# Side-chain substitutions in a minibinder against a YecA family protein

The surface covered by this 66-residue minibinder was a largely helical face of a YecA family protein from Alteromonadaceae. Leucine, isoleucine and aromatic side chains formed nonpolar patches there, interspersed with charged residues, most of them acidic. The binder laid its first and third helices across this face.

Target sequence: MSDVTLPDYDDFDFLLQNNKLPCSASEVHGILCGSICGGMSEASREWLSIVRDFCLDGESVPEDVVSAMINLYKATFEQLKDGQLAFQIYLPEDDVSLTERAETLIEWLNGFLSSIGVQSVNLQAADEEIREAFQDLVAISKMDTELEETEENFQSFEEIVEYIRITAILCFGEFGDALPEDLPNKPTLH

Starting binder: LSKYLSPDEYERFLRLQRIARALLRGSFRVHIPTPEDREARGGYTRREQRADEFAREEFGEEAVTR

The predicted pose of the binder on its target:
Amino acid sequence: MSDVTLPDYDDFDFLLQNNKLPCSASEVHGILCGSICGGMSEASREWLSIVRDFCLDGESVPEDVVSAMINLYKATFEQLKDGQLAFQIYLPEDDVSLTERAETLIEWLNGFLSSIGVQSVNLQAADEEIREAFQDLVAISKMDTELEETEENFQSFEEIVEYIRITAILCFGEFGDALPEDLPNKPTLH
Amino acid sequence: LSKYLSPDEYERFLRLQRIARALLRGSFRVHIPTPEDREARGGYTRREQRADEFAREEFGEEAVTR
């Protein structure tokens, strides 16, 4: 792993709870990832309006939380730029139940899909494999989270998480602001 | 897309995709509720509705009525 690390999950989740926000840390991270993978620039703060819509019914996010979210956004953006070796989905550690981890994964997915939908990416123009992966993510977001704690289910869960992780990386490659910000302007004026 | 992944990474992605789809098709250890099952339990959250709107717009009604 590079030296780009996310803030401690439990610390960030506690900050949200202490400020009475109804979102989990995973859901916030999903929203940020969907914004980034959908093309939002590293310097943008526009993802805040999405968080406000999802968490606060449009009301302001407390300043301490805003600062922490900005740090999370920057770290996440850098992880996605580094790709397979760095980017990780923000989930509670494996000391919580498998059901709780699965529930937070679903929250991450709902945040991701909702946020990338706001970016209005041209999914129809994407590679068929990316389109099919998004269909799979939609289906995964509807899975039953009550999982028996068997070795097979632990392994299956980790494989699903890994599939989603790689899909997000591919989405960033296809739609993200991975190209230089100073890429020559297209002659696109009308 | 193979231009974003090395050949080994791409093969791994395809294997993971096959695993995910096998689980979604009805593994007895994973149960994915239908939209009707969710409605019977008291409705949609705002976040789920927005995710379903994305899915419906991109993949059609079938994607949200499974």

All structures and binding effects were computed rather than measured. Each mutant was made from, and compared with, the best design so far, called the parent sequence.

## L14H

Against the target, L14H made for an essentially unchanged binder in the predictions. Leu14, in the binder's first helix, had no steady contact, whereas histidine formed a hydrogen bond to target Glu129. Such a bond may gain little when it merely replaces bonds to water. The parent sequence was retained.

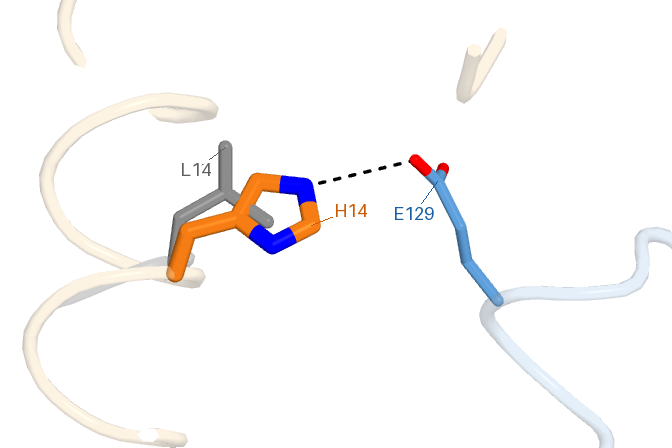
L14H beside target Glu129, with the old side chain in gray, the new one in orange and the target in blue. Throughout, dashed lines are the polar contacts of just the one model drawn; only those that persist from model to model count as bonds in the text.

## R29K

With R29K, predicted affinity held about steady, and the substitution was not kept. Binder Arg29, in a loop, had no persistent contact, while the lysine mutant formed a backbone-to-backbone hydrogen bond with target Asp144. Binder His31 lost its packing against that same aspartate, so the changes may have offset each other.

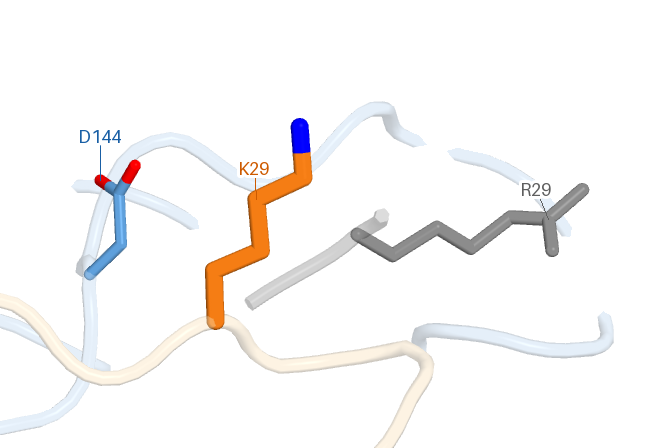
R29K near target Asp144, with the old binder superimposed on the new pose.

## F13I

Predicted binding after F13I was far worse than that of the parent sequence. Phe13, in the binder's first helix, had rested against target Tyr163, Ile166 and Leu170. The mutant could not be placed reliably, leaving its contacts uncertain. Isoleucine is also hydrophobic, but its shorter, branched side chain probably could not cover this patch as a flat ring did.

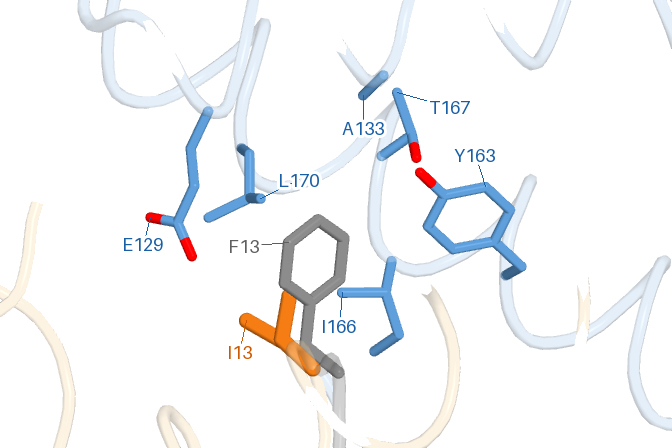
F13I among target residues including Tyr163, Ile166 and Leu170.

## Y4L

Y4L made for a binder of about the same predicted strength and was not adopted. Near the binder's N terminus, Tyr4 had packed against target Leu170, Gly173 and Glu174, with hydrogen bonds to Glu174 and the Gly173 backbone. Leucine preserved only the packing on Leu170 and Gly173, suggesting that those hydrogen bonds contributed little.

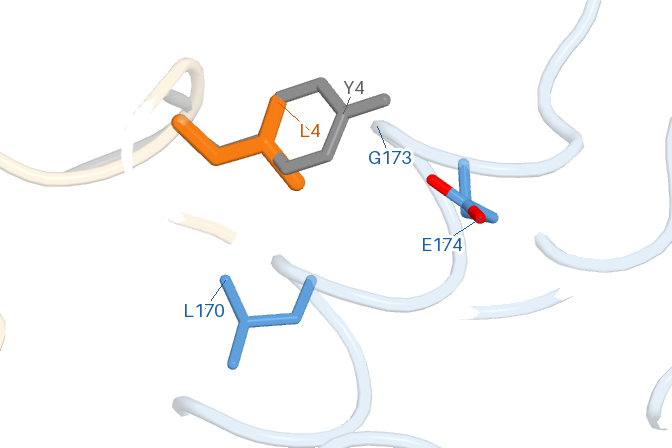
Y4L beside target Leu170, Gly173 and Glu174.

## L24A

As a result of L24A, predicted affinity decreased sharply. Leu24, late in the binder's first helix, had lain against target Ala139 and Ile140. No dependable arrangement of the complex emerged for the mutant. The methyl group of alanine was presumably too short to reach this nonpolar surface and shield it from water.

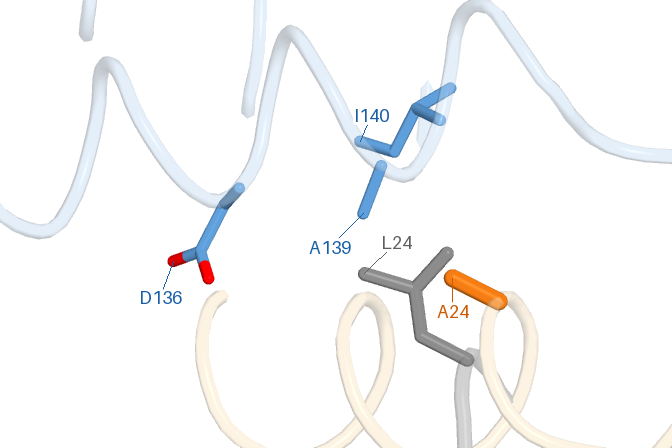
L24A facing target Asp136, Ala139 and Ile140.

## A20V and R50M

Modelled binding after A20V and R50M was better than that of the parent sequence, and both were carried forward. In the binder's first helix, Ala20 had touched only target Tyr163, whereas valine also reached Ile140 and Ile160. In the third helix, Met50 packed against target Phe54 and Ser114, as arginine had.

Valine plausibly filled spare room among hydrophobic side chains, while methionine offered a flexible, uncharged partner for an aromatic ring. Because the substitutions arrived together, neither could be credited alone.

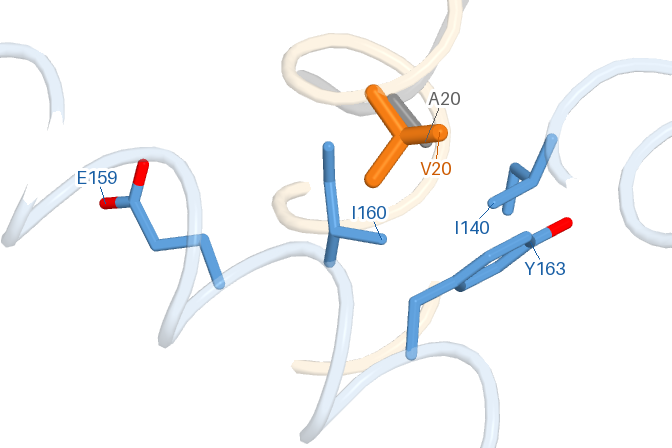
A20V with target Ile140, Glu159, Ile160 and Tyr163.

## Q17D and F59L

Against the target, Q17D and F59L made for a far worse predicted binder. Binder Gln17 had packed against and hydrogen-bonded to target Tyr163, while Phe59, in the binder's third helix, had contacted target Arg131, Phe134, Gln135 and Val138. The mutant's placement was too uncertain to assign new contacts. Aspartate brought negative charge toward an acidic surface and leucine removed a broad ring, so either or both could have been responsible.

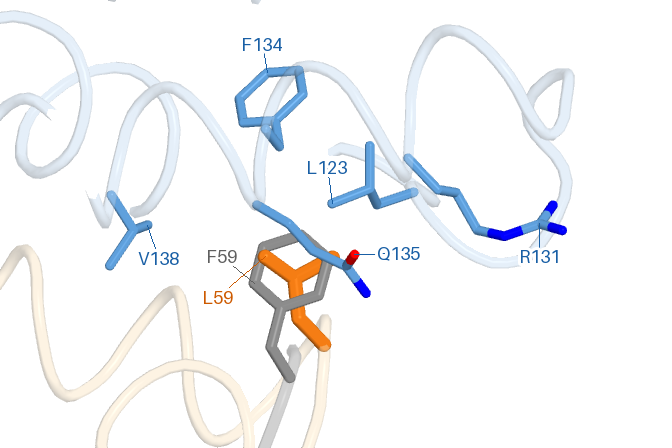
F59L among target Leu123, Arg131, Phe134, Gln135 and Val138.

## L23A and E58N

As a result of L23A and E58N, computed affinity increased, and this mutant became the parent sequence. Leu23, in the binder's first helix, had packed against target Ser156 and Ile160, which alanine only grazed. In the third helix, Asn58 kept the contact that glutamate had made with target Leu123.

Elsewhere, binder Ser27 gained a hydrogen bond to target Asn153, and binder His31 settled against target Asp144. A smaller residue at position 23 may have let the following loop seat better, and removing a negative charge may have suited the acidic target. The two effects were not separated.

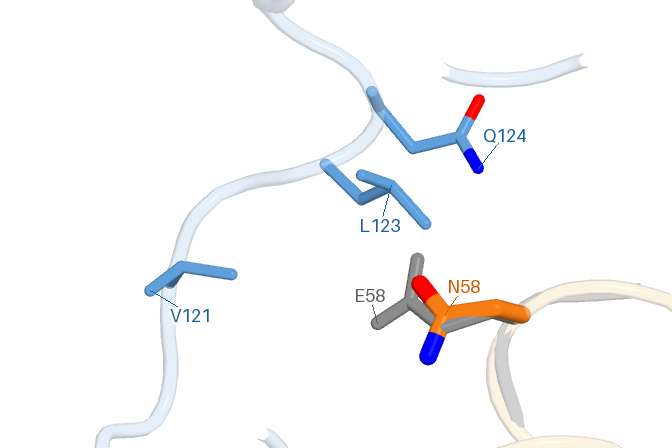
E58N beside target Val121, Leu123 and Gln124.

## F28L

Expected binding after F28L was worse than that of the parent sequence. From the loop after the binder's first helix, Phe28 had nestled among target Met143, Leu147, Asn153, Ser156, Phe157 and Ile160. Leucine made only glancing contacts and no longer reached target Ser156 or Phe157. This broad, mostly nonpolar site appeared to need the larger aromatic side chain.

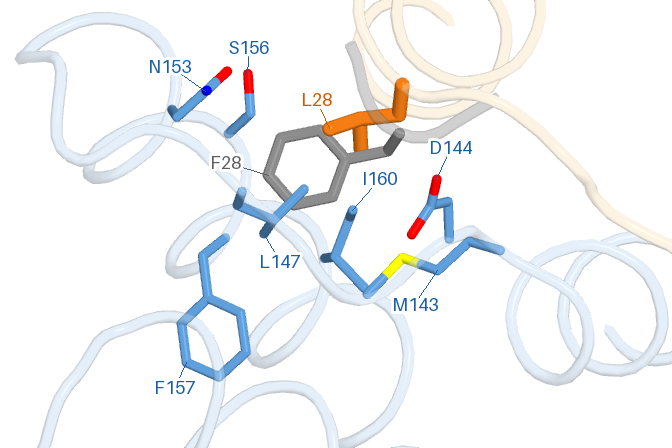
F28L among target residues including Met143, Leu147, Phe157 and Ile160.

## D37E

D37E made for a far better binder in the predictions and joined the parent sequence. Neither aspartate nor glutamate at this position in the binder's second helix touched the target steadily. Binder Arg47 gained packing against target Asn110, while binder Leu1 and Leu24 lost some contacts. Glutamate generally favors a helix more than aspartate does and may have steadied this segment, but the contacts did not explain so large a gain.

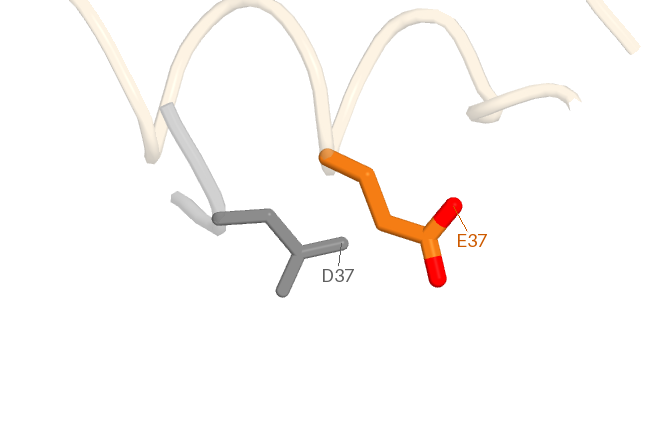
D37E, with the old binder superimposed on the new pose and no target residue close enough to draw.

## F54W

As a result of F54W, predicted affinity fell steeply. The binder's own Phe54, in its third helix, had packed against target Leu113, Ile116, Gly117 and Phe134. Tryptophan retained these partners and added target Leu123, while binder Val30 lost contact with target Lys142. The bulkier ring may have strained the fit, although the contacts alone gave no clear cause.

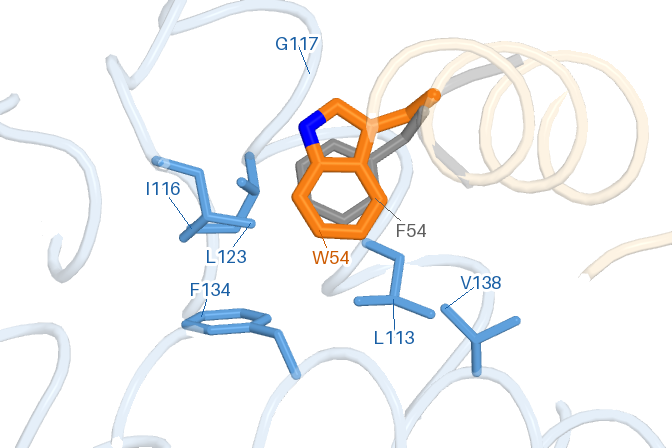
F54W among target Leu113, Ile116, Gly117, Leu123, Phe134 and Val138.

## V30I

Computed binding after V30I was weaker than that of the parent sequence. The binder's loop residue Val30 had touched target Ala139 and Lys142, but isoleucine, despite being larger, kept only Lys142. Its extra carbon may have prevented the loop from lying in the same way against the target.

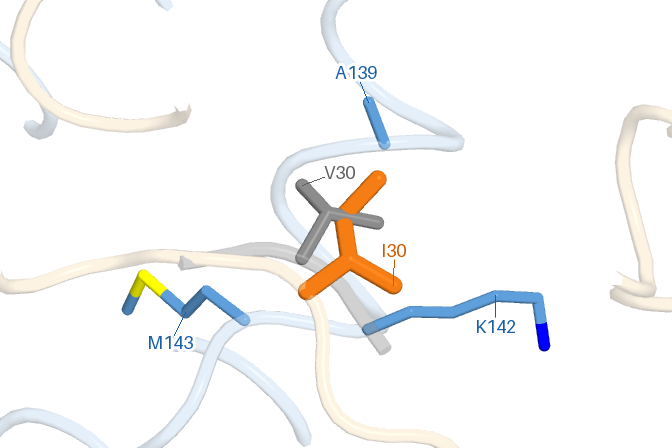
V30I beside target Ala139, Lys142 and Met143.

## F28M and R46A

Together, F28M and R46A made for a much poorer predicted binder. In the binder's loop, Met28 retained much of the phenylalanine's packing but lost target Met143 and Ile160. In the third helix, Ala46 still touched target Phe54 but could not replace the arginine's salt bridge to target Asp53. The reduced packing recalled F28L, although the missing charge pair could also have contributed.

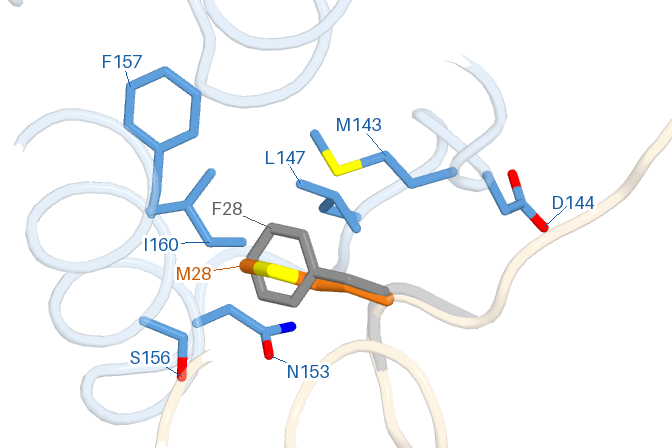
F28M among target residues including Met143, Leu147, Phe157 and Ile160.

## K3H and V20Y

With K3H and V20Y, modelled affinity decreased greatly. Near the binder's N terminus, Lys3 had only brushed target Glu174, Asn185 and Thr188, and histidine was similarly peripheral beside target Pro184. Binder Tyr20 kept the valine's contacts with target Ile140 and Tyr163 but exchanged Ile160 for Asp136. Binder Tyr4 also lost its hold on target Leu170 and Glu174. Tyrosine may have been too large for position 20, but an effect of K3H could not be excluded.

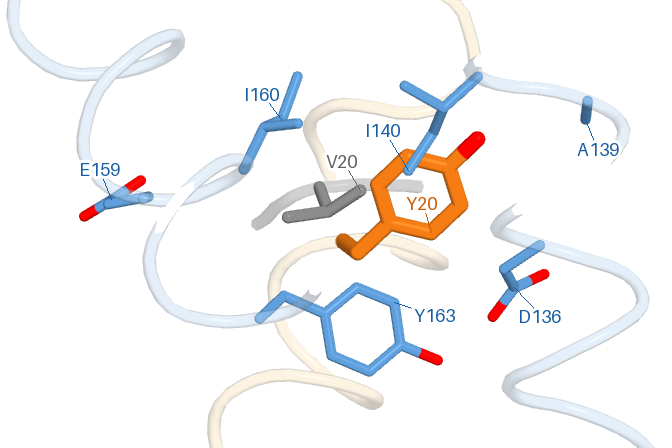
V20Y among target residues including Asp136, Ile140, Ile160 and Tyr163.

## Q17R and V20A

Predicted binding after Q17R and V20A was worse than that of the parent sequence. Binder Arg17 still packed against target Tyr163, but traded the glutamine's hydrogen bond for a salt bridge to target Glu132. Returning binder position 20 to alanine gave up contact with target Ile140 and Ile160. The new charge pair apparently did not repay these losses, though the share of each substitution remained unknown.

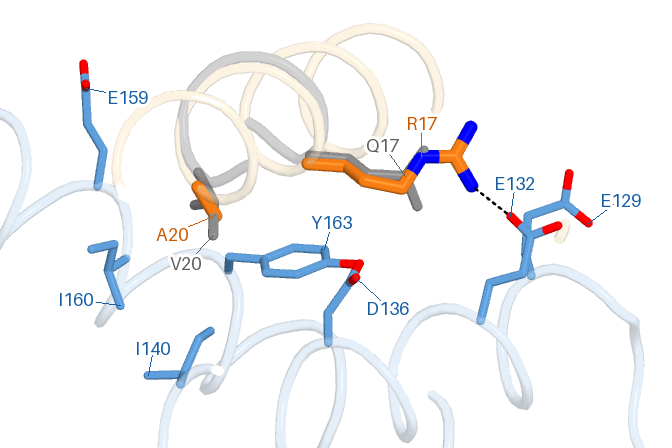
Q17R and V20A with target residues including Glu132, Ile140, Ile160 and Tyr163.

## K3R and F54D

Against the target, K3R and F54D made for a binder predicted to be far worse. Binder Arg3, like the lysine before it, only skimmed the target. Binder Asp54 made no steady contact where phenylalanine had covered target Leu113, Ile116, Gly117 and Phe134. The binder shifted, and its Ser27 and Arg29 lost their hydrogen bonds to target Asn153 and Asp144, respectively. Burying a carboxylate against a nonpolar patch is costly, which offered a plausible explanation, although F54D was not tested alone.

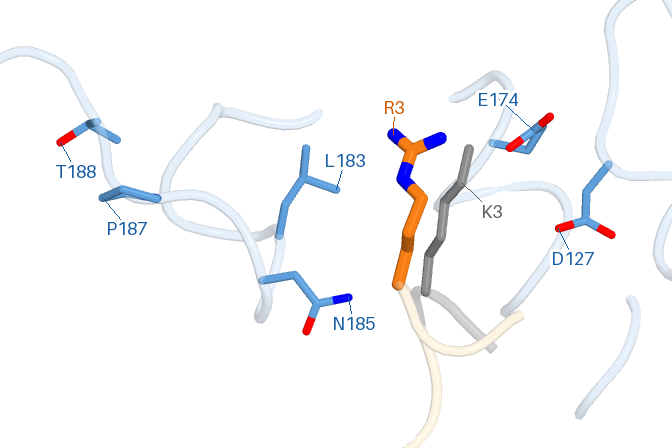
K3R near target residues including Glu174, Asn185 and Thr188.

## V64A

As a result of V64A, predicted affinity dropped sharply. In the binder's C-terminal loop, valine and alanine alike made only faint contact with target Lys142. Farther away, binder Phe54 lost its packing against target Gly117. The local contacts did not account for the outcome, and valine may instead have supported the binder's own structure.

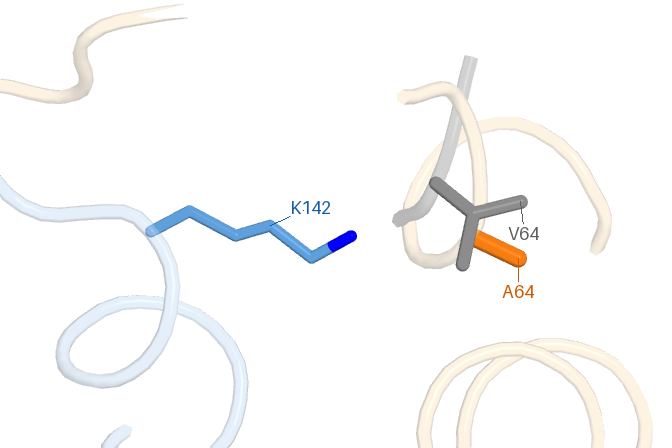
V64A beside target Lys142.

## The resulting design

The best design carried A20V, L23A, D37E, R50M and E58N. It was predicted to bind far better than the starting sequence, and its interface was modelled with confidence.

Final binder: LSKYLSPDEYERFLRLQRIVRAALRGSFRVHIPTPEEREARGGYTRREQMADEFARENFGEEAVTR

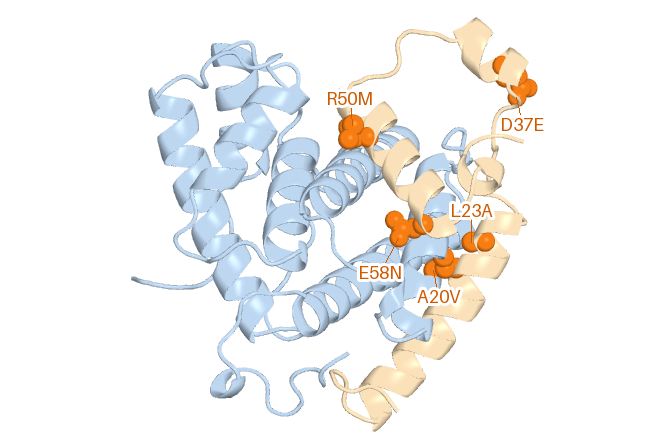
The whole final complex, with the target in pale blue, the binder in pale orange and the side chains that differ from the start as orange spheres.

## What the target wanted from a binder

The predictions favored hydrophobic side chains of closely matched size. On the binder's first helix, these were Phe13 against target Tyr163, Ile166 and Leu170, and Leu24 against target Ile140. Mutants with valine at binder position 20 fared better than those with alanine or tyrosine, although each comparison included another substitution. In the binder's loop, Phe28 suited the site around target Phe157, and Val30 was preferred to isoleucine. On the third helix, binder Phe54 and, less certainly, Phe59 suited the patch around target Phe134.

Around these anchors, the favored design paired binder Arg12, Arg21, Arg46 and Arg47 with target carboxylates. It also had glutamate at binder position 37 and valine at 64, both of which mattered despite little or no direct contact. The predictions argued against shrinking the anchors, enlarging side chains that already fitted, or placing charge on the nonpolar patches, and they gave little reason to trade good packing for an extra hydrogen bond or salt bridge.